# An antibody Fv against a Bacillus IDEAL domain-containing protein

An arginine projects from a strand of the target, an IDEAL domain-containing protein from Bacillus, with hydrophobic side chains and a basic loop nearby. The binder is an antibody Fv, numbered sequentially along each chain. All structures and binding changes here are computed predictions, not experimental observations.

Target: MIRIGDWIYISTRKYKGNAFVMDKAQDVLLVQIPSGTLPRVSIHSVTKLDERLRDKDFQVLIDLALDLGDKKWFDELAERRREVMR

Starting design: VH: QVQLVQSGAEVKKPGASVKVSCKASGYTFDDYFMNWVRQAPGQGLEWMGWIDPEDGTTNYAQKVQGRVTMTADTSTSTAYMDLRSLRSDDTAVYYCAREPNGFFVTSSSAMDVWGQGTTVTVSS VL: DIVMTQTPLSLSVTPGQPASISCKSSQSVQRSSRYASVYWYLQKPGQPPQLLIYEVSNRASGVPDRFSGSGSGTDFTLKISRVEAEDVGIYYCMQISLSLRTFGQGTKVEIK

Backbone model:
């Protein structure tokens, strides 16, 4: 199950790469890719990355959310950080 | 030249189905979502849904959920909208309209190119 | 669903005079702080709609600078600084959320 805050791998005919899930509605994901744009991609074109995030990984993501002024994303990252650190 | 060309007018009876085609040319078909929008006579625009041609994923408006199927054939660059169990209030002009999926740097994520429209008349 | 309400529904304008169209949403368009936006379309008589304004205030390619968009939250406005004969038609606002799109009911602009 893909959630906000997950890292995913996108594999379409035109784009292959890692992305970060910013939002989800039905079968559509809003993602951030390395170029900094926020494309919309089908949930069926992605694979959830099986990676263990460490505390420092969350700090990098939280700093980015603060730099962007994205309070919703910050709150979600902070909650996920607490879940993973248990 | 970017172009969306739709199939011709249809006359149907209540309870029948209609399938409208939208053939794209002049751009990379699967870099865009395809929207379907209809307009009843003398009325405003009503969004029906969209399809991602990459993998066939769809999102439908609640009003038509359960009666519509949108498909896409990337080998022919053609999108289809199939509306079943037709009623008289489905009488409308049906438009296809492409929408960038946002992988490009541009900020545009709107329906920027529209087909010419397909008139569907449902008569008792 | 988000409802987009346009006012006025009809507008009769002397050529060269300004016009202003309001679009109000039933709830904040920015429910997700970055992901939803508002667009403006013109449907000229006998034609499909054409994009005028994307993401609240940006003019689409080829759109004259007499068209401008503004707004935030629930209140959005399209302004035409000097209406010309070619501007006749029905203007629609449209809301995009991540998975859904909703049009306003339209504003007919005529020359008197």
């Amino acid at each position: 199950m893909i959630r906000i805050g997950d890292w995913i791998y996108i594999s379409t005919r035109k784009y292959k790469g890692n992305a970060f899930v910013m939002d989800k509605a039905q079968d559509v994901l809003l993602v951030q890719i390395p170029s900094g744009t926020l494309p919309r991609v089908s949930i069926h074109s992605v694979t959830k990355l099986d990676e263990r995030l460490r505390d420092k990984d969350f700090q990098v993501l939280i700093d980015l959310a603060l730099d962007l002024g994205d309070k919703k994303w910050f709150d979600e990252l902070a909650e996920r950080r607490r879940e993973v650190m248990r | 030249q970017v172009q969306l060309v739709q199939s011709g007018a249809e006359v149907k009876k209540p309870g029948a189905s209609v399938k409208v085609s939208c053939k794209a040319s002049g751009y990379t078909f699967d870099d865009y979502f395809m929207n379907w929008v209809r307009q009843a006579p003398g009325q405003g625009l009503e969004w029906m849904g969209w399809i991602d041609p990459e993998d066939g994923t769809t999102n439908y408006a609640q009003k038509v959920q359960g009666r519509v199927t949108m498909t896409a054939d990337t080998s022919t660059s053609t999108a289809y909208m199939d509306l079943r169990s037709l009623r008289s209030d489905d009488t409308a002009v049906y438009y296809c309209a492409r929408e960038p999926n946002g992988f490009f740097v541009t900020s545009s994520s709107a329906m920027d190119v529209w087909g010419q429209g397909t008139t569907v008349t449902v008569s008792s | 669903d988000i409802v987009m309400t346009q006012t006025p529904l009809s507008l009769s304008v002397t050529p060269g005079q300004p016009a202003s169209i309001s679009c109000k949403s039933s709830q904040s368009v920015q429910r997700s702080s970055r992901y939803a936006s508002v667009y403006w379309y013109l449907q000229k008589p006998g034609q499909p709609p054409q994009l005028l304004i994307y993401e609240v205030s940006n003019r689409a390619s080829g759109v004259p600078d007499r068209f401008s968009g503004s707004g935030s939250g629930t209140d959005f406005t399209l302004k035409i600084s000097r209406v010309e004969a070619e501007d006749v038609g029905i203007y629609y606002c449209m809301q995009i959320s991540l998975s859904l799109r909703t049009f306003g009911q339209g504003t007919k602009v005529e020359i008197k």

Binder residues are marked heavy or light; all others belong to the target. The arginine is R40, which initially pairs with heavy E99 and lies against heavy F33. Heavy F103 rests in a hydrophobic patch of I10, Y15, I33, P39 and V41, while light L98 covers the strand surface around A25, V28 and L30. Each step modifies the running best, which changes only when a variant improves on it.

## The basic loop and the surroundings of R40

Step 1. Following heavy D30S, heavy N101M and light Y35N, predicted binding is essentially unaltered. Heavy M101 keeps the hydrogen bond to R40, which runs between backbones and needs no particular side chain. Heavy D30 and E54 lose their salt bridges to R13, and light N35 leaves L30. A new backbone hydrogen bond from heavy F103 to T37 may compensate.

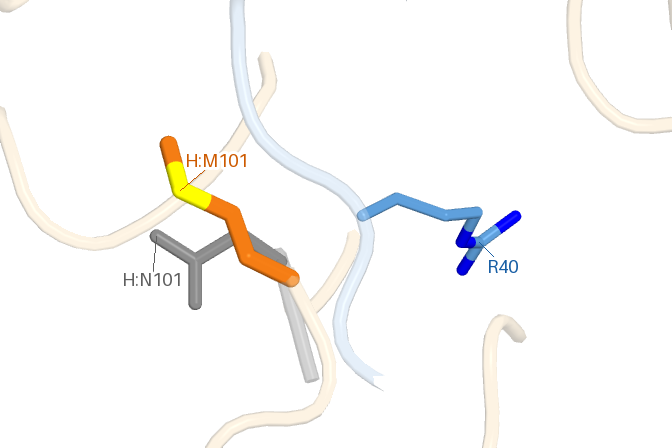
Heavy N101M beside R40, with the old side chain gray, the new one orange and target residues blue. Throughout, dashed lines are the polar contacts of just the one model drawn; a bond that most other predictions lack is treated as absent in the text.

Step 2. I'd call heavy D30T and G102L with light S33R and S99L a predicted winner for binding. In CDR-H3, heavy G102 only grazed T37, L38 and P39; leucine lies against them and makes a backbone hydrogen bond to T37. Light L99 adds V28 to the serine's A25 and Q26 contacts. Heavy T30 trades the R13 salt bridge for a hydrogen bond to K14, light R33 brushes D67, and in the shifted pose heavy D31 pairs with K14. More buried nonpolar surface is a plausible cause, though no replacement is isolated. All four carry forward.

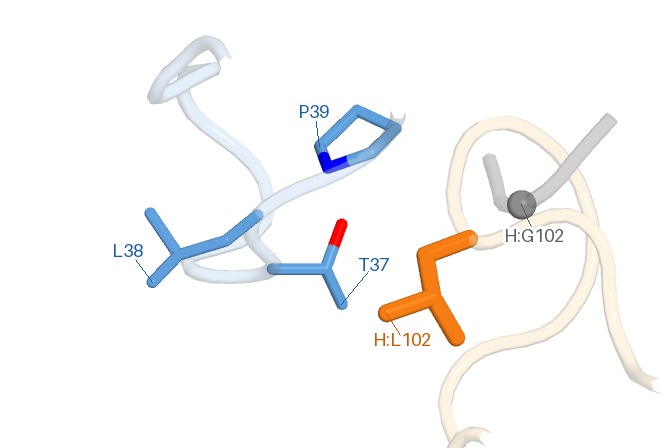
Heavy G102L with T37, L38 and P39.

Step 3. For the variant with heavy D31A and L102Y, predicted affinity is far lower than for the running best. No reliable complex emerges, so the explanation rests on the earlier contacts. Alanine cannot pair with K14, and tyrosine may be too bulky for the T37–P39 surface that accommodates glycine or leucine.

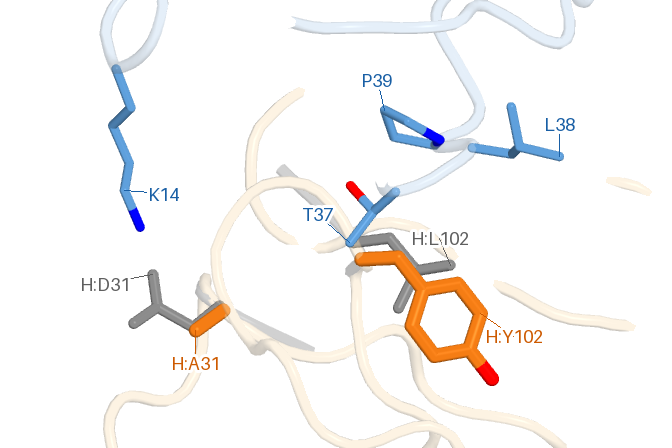
Heavy L102Y and D31A laid onto the earlier pose, with K14, T37, L38 and P39.

Step 4. The binder is changed by heavy P100Q and light R101F. What follows for predicted binding is no net effect. Heavy position 100 makes no lasting contact either way. Light F101 replaces a positive charge near R40 with a ring against it, which looks favorable. However, the pose moves, heavy F103 loses V31 and heavy T106 loses T37, possibly cancelling the benefit.

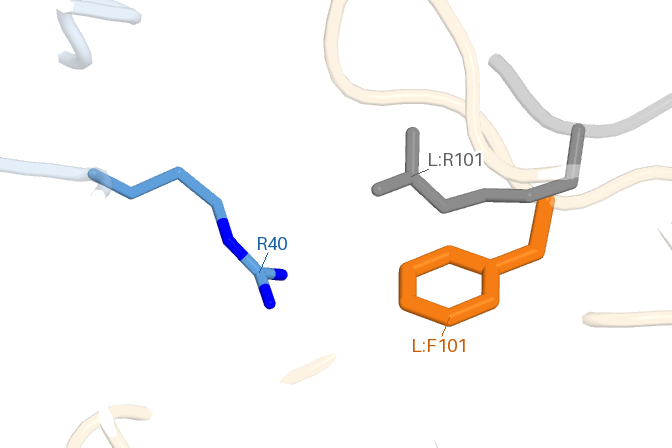
Light R101F beside R40.

## The hydrophobic patch and the light-chain loops

Step 5. Heavy T57N, F103V and F104G with light L98R render the binder far less potent in the prediction. The model cannot place it convincingly. Heavy T57 only skimmed S42, but the other changes shrink the side chain in the hydrophobic patch, remove a ring from K14 and Y15, and put a positive charge on the V28–L30 surface near K24. Any of these could contribute.

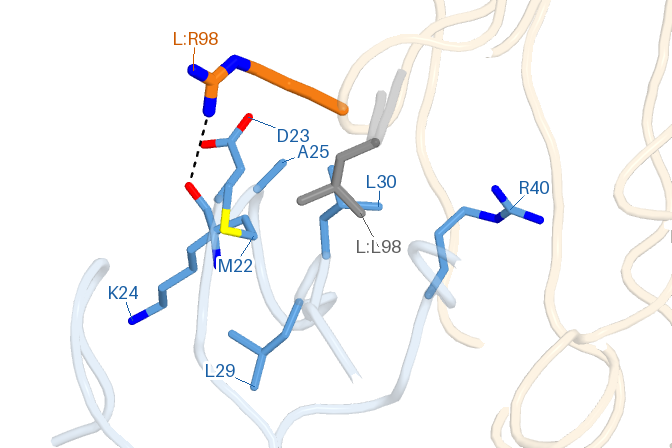
Light L98R with M22, D23, K24, A25, L29, L30 and R40.

Step 6. Heavy T57R, F103M and F104S with light R31K weaken predicted binding. Heavy M103 sits at T12, outside the patch, and heavy S104 retains only a faint contact with K14. In the altered pose, heavy F33 and W50 both leave R40. Heavy R57 gains a salt bridge to D27 and light K31 reaches L30, but these apparently cannot repay the lost aromatic contacts.

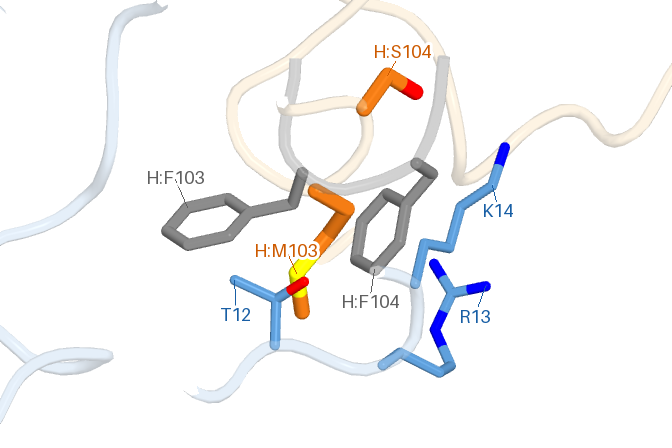
Heavy F103M and F104S with T12, R13 and K14, the old binder laid onto the new pose.

Step 7. Following light R31E and S32N, predicted binding is about the same. These CDR-L1 positions go from grazing L68 to grazing D70. Even a charge reversal may matter little at such a loosely held edge.

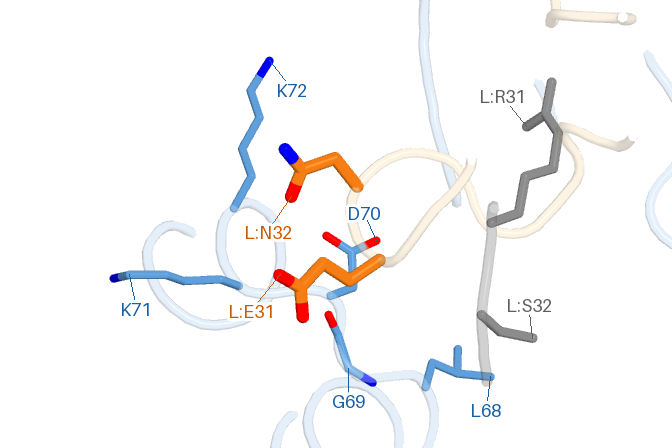
Light R31E and S32N with L68, G69, D70, K71 and K72, the old binder laid onto the new pose.

Step 8. I'd call heavy D52Y with light L98G a winner for predicted binding. Heavy position 52 has no persistent target contact before or after. Light G98 gives up nearly all of the leucine's contacts, but the pose shifts: neighboring light L99 takes over K24 and L30, and heavy W50 regains V28. Glycine may give CDR-L3 room to settle. Those same contacts appeared in step 4 without a gain, however, and an indirect effect of heavy Y52 remains possible. Both replacements carry forward.

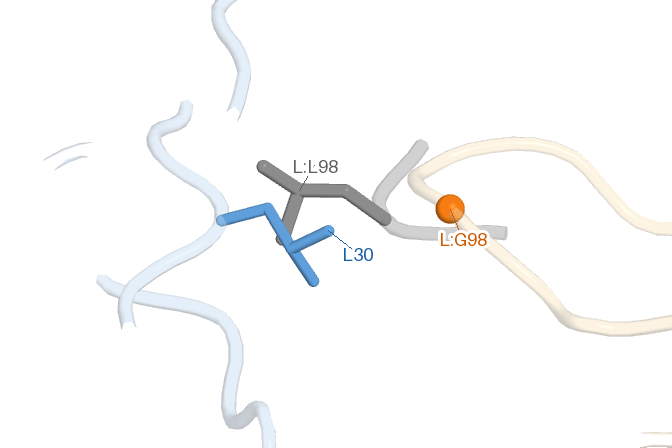
Light L98G beside L30, the old binder laid onto the new pose.

## The acidic residues and the tip of CDR-H3

Step 9. With heavy E54R, D55K and E99L, the variant's computed affinity is far below that of the running best. It has no dependable docked structure. Heavy E54 paired with R13 and heavy E99 with R40, while heavy D55 sat loosely by S42 and S45. Removing those salt bridges and adding positive charge opposite a basic surface is the likely problem.

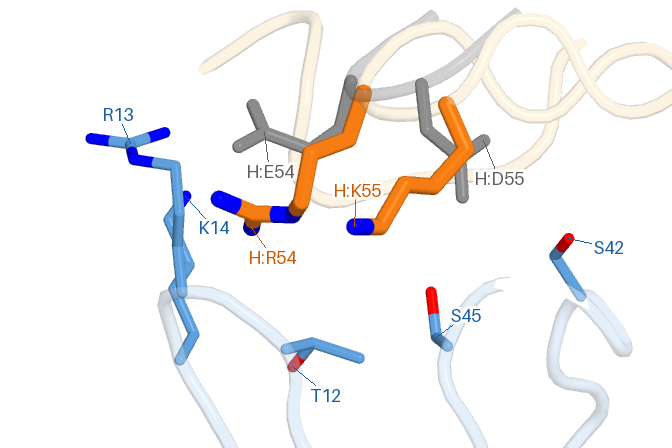
Heavy E54R and D55K laid onto the earlier pose, with T12, R13, K14, S42 and S45.

Step 10. The binder is changed by heavy N59R and F103N with light R34K and L99F. What follows is a large predicted impairment, with the binding geometry unresolved. Heavy N59 had hydrogen-bonded to Q26, and light R34 to the S35 backbone. Asparagine is a poor chemical match for the hydrophobic patch, and phenylalanine may crowd the strand surface beneath light L99. The causes cannot be separated.

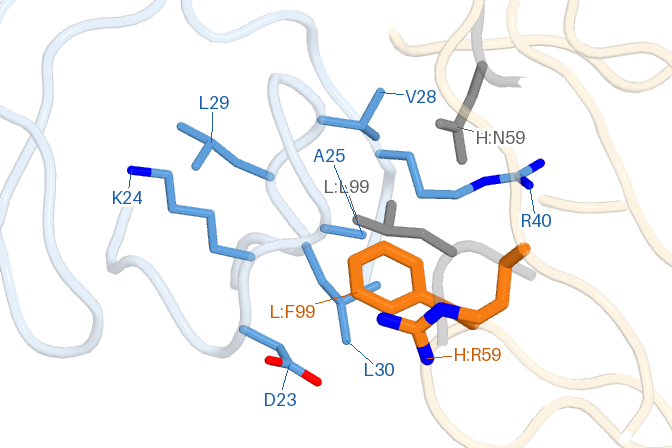
Light L99F and heavy N59R with D23, K24, A25, V28, L29, L30 and R40.

Step 11. Heavy D55N and F103Y render the binder much less potent, by prediction. The complex is again too uncertain to read. Tyrosine would bring a hydroxyl into a largely nonpolar patch, where it may lack room or a partner. Heavy D55 makes little contact, but its charge could still matter.

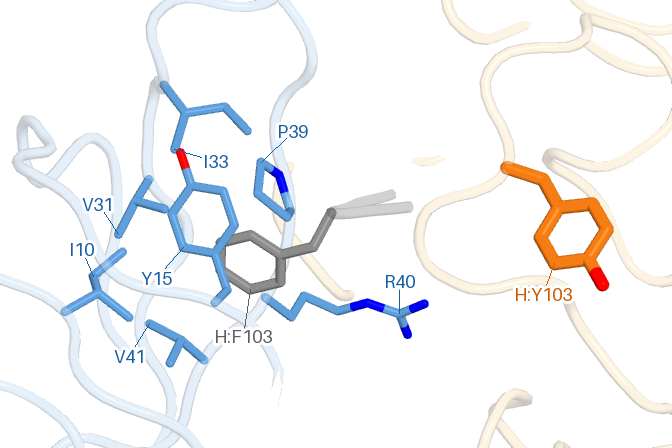
Heavy F103Y laid onto the earlier pose, with I10, Y15, V31, I33, P39, R40 and V41.

Step 12. Heavy F103L with light Y35N and L100S strengthens predicted binding. Heavy L103 keeps Y15, I33, P39 and V41 but no longer reaches I10 or V31. Light N35 releases G36 and T37, and heavy L102 gains contact with T37. Light position 100 stays clear of the target. Smaller side chains may let CDR-H3 seat better, although the individual contributions are unknown. All three carry forward.

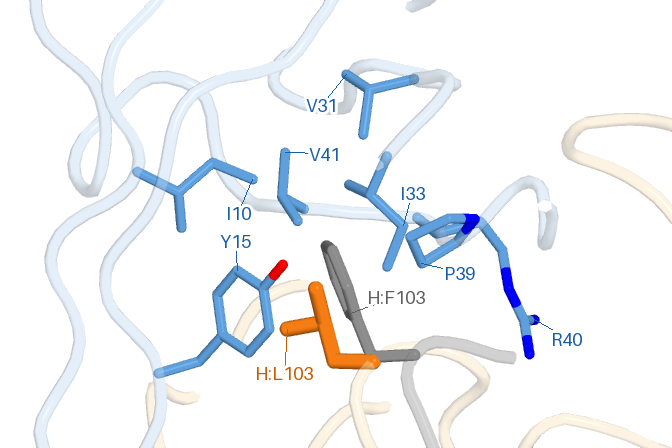
Heavy F103L with I10, Y15, V31, I33, P39, R40 and V41.

Step 13. Following heavy T28R, D31E and E99A with light L99I, predicted binding is sharply reduced. No trustworthy arrangement is found. As in step 9, R40 loses its acidic partner, heavy E99. Heavy R28 also brings positive charge toward K14, heavy E31 lengthens the acid paired with it, and light I99 branches differently over the strands.

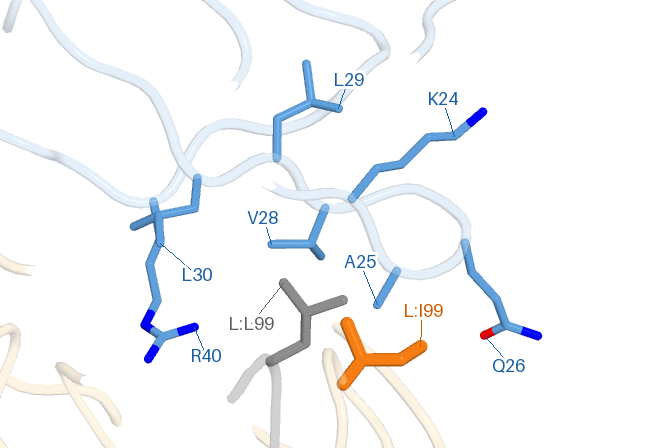
Light L99I with K24, A25, Q26, V28, L29, L30 and R40.

Step 14. I'd call heavy F33I, E54D and L103F with light R34E a heavy loser for predicted binding. Heavy I33 still touches R40, heavy D54 still pairs with R13, and heavy F103 regains I10. Light E34 leaves G36, while heavy N59 loses its bond to Q26 and light L99 loses D23. These modest changes do not account well for so large a drop.

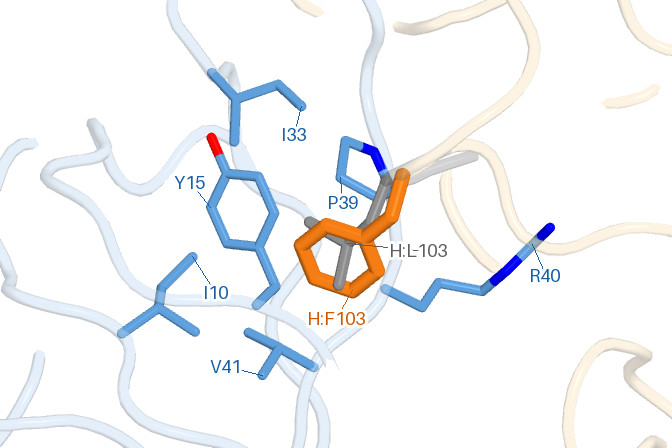
Heavy L103F with I10, Y15, I33, P39, R40 and V41.

Step 15. For the variant with heavy L103F and light N35Y, modelled affinity is far lower than for the running best. The phenylalanine reaches I10 and the tyrosine skims L38, but heavy L102 loses contact with T37, light L99 with D23 and light R101 with R40. This undoes step 12 except for light L100S, suggesting that the earlier gain depends on heavy L103, light N35 or both.

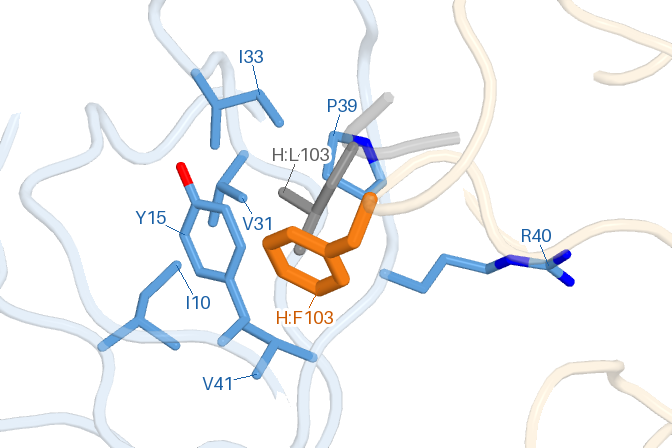
Heavy L103F with I10, Y15, V31, I33, P39, R40 and V41.

Step 16. The binder is changed by heavy E54D and L103F with light R34G. What follows for predicted binding is severe impairment. The R13 salt bridge survives and heavy F103 again adds I10, while light G34 leaves G36 and light R101 slips off R40. Heavy L103F is common to steps 14–16, which points toward leucine being the better fit here, though it is never changed alone.

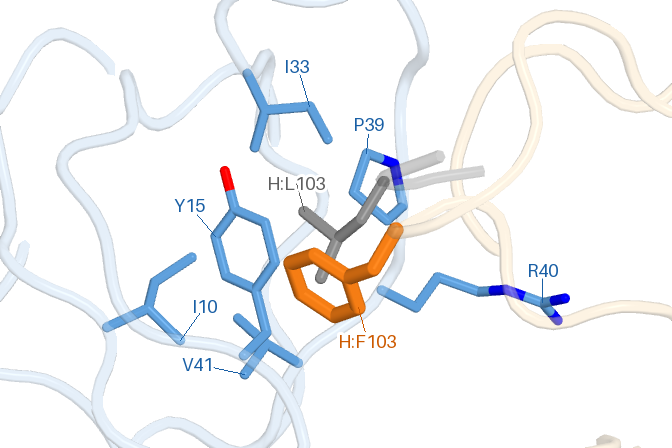
Heavy L103F with I10, Y15, I33, P39, R40 and V41.

## The heavy-chain contacts with K14 and R40

Step 17. Heavy D31W and W50G render the binder far less potent in the model. Heavy W31 lies against K14 but cannot form the salt bridge. Heavy G50 leaves V28 and R40 without the tryptophan's cover, and heavy L102 loses L38. A new hydrogen bond from heavy T57 to S42 seems small compensation.

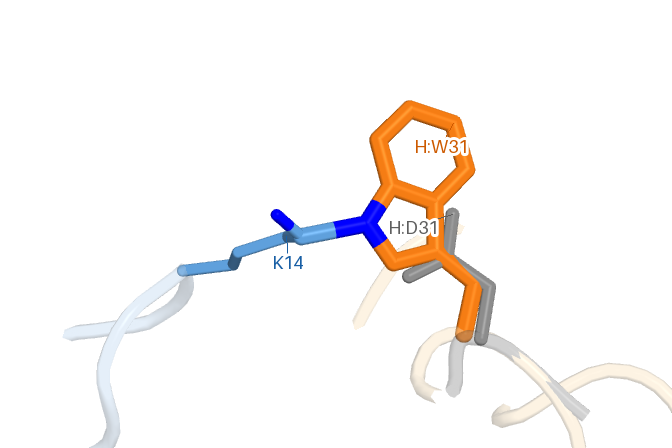
Heavy D31W beside K14.

Step 18. Heavy F33E, N59S, N101Y and T106Q greatly weaken predicted binding. Heavy E33 exchanges a ring contact with R40 for a salt bridge, perhaps of little value when heavy E99 already supplies one. Heavy S59 drops the Q26 hydrogen bond, and heavy Y101 and Q106 make only glancing contacts. Heavy L102 also loses L38 and its backbone bond to T37, which may add to the cost.

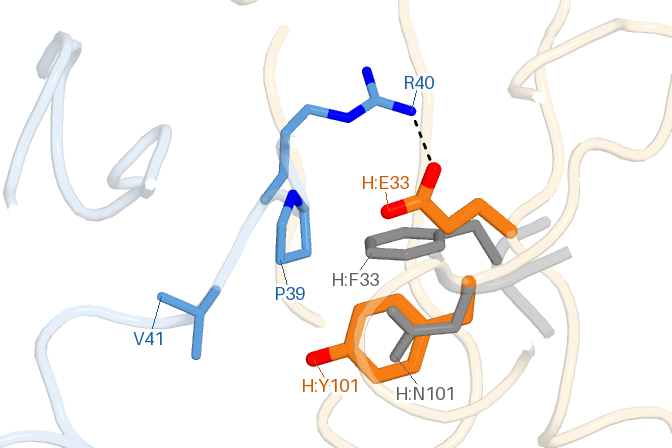
Heavy N101Y and F33E with P39, R40 and V41.

## The whole interface

The overall best comes from step 12 and is predicted to bind far better than the start, with a confidently modelled interface. It carries heavy D30T, D52Y, G102L and F103L, and light S33R, Y35N, L98G, S99L and L100S.

Final design: VH: QVQLVQSGAEVKKPGASVKVSCKASGYTFTDYFMNWVRQAPGQGLEWMGWIYPEDGTTNYAQKVQGRVTMTADTSTSTAYMDLRSLRSDDTAVYYCAREPNLLFVTSSSAMDVWGQGTTVTVSS VL: DIVMTQTPLSLSVTPGQPASISCKSSQSVQRSRRNASVYWYLQKPGQPPQLLIYEVSNRASGVPDRFSGSGSGTDFTLKISRVEAEDVGIYYCMQISGLSRTFGQGTKVEIK

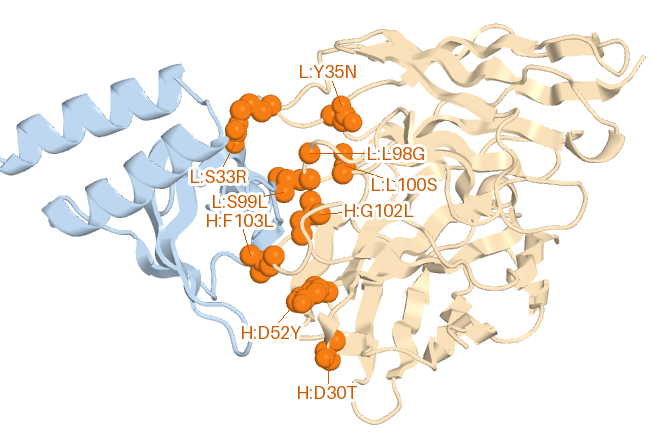
The final complex, target pale blue and binder pale orange, with side chains that differ from the start as orange spheres.

The predictions favor meeting R40 with an acid at heavy 99 and aromatic rings at heavy 33 and 50. Acids at heavy 31 and 54 suit K14 and R13, with heavy F104 also lying against K14 and heavy N59 hydrogen-bonding to Q26.

On the nonpolar surfaces they favor leucine: heavy 102 along T37–P39, heavy 103 against Y15, I33, P39 and V41, and light 99 across A25, V28 and L30. Smaller residues at light 98 and 35 accompany the gains, while light 31 and 32 appear tolerant.

They disfavor stripping those acids, adding positive charge opposite the basic loop, and placing polar residues at heavy 103. Valine and methionine there also appear only in weaker variants, so shape probably matters alongside hydrophobicity, and larger rings in place of the leucines fare poorly. Because every step combines replacements, these preferences are inferences from groups of changes.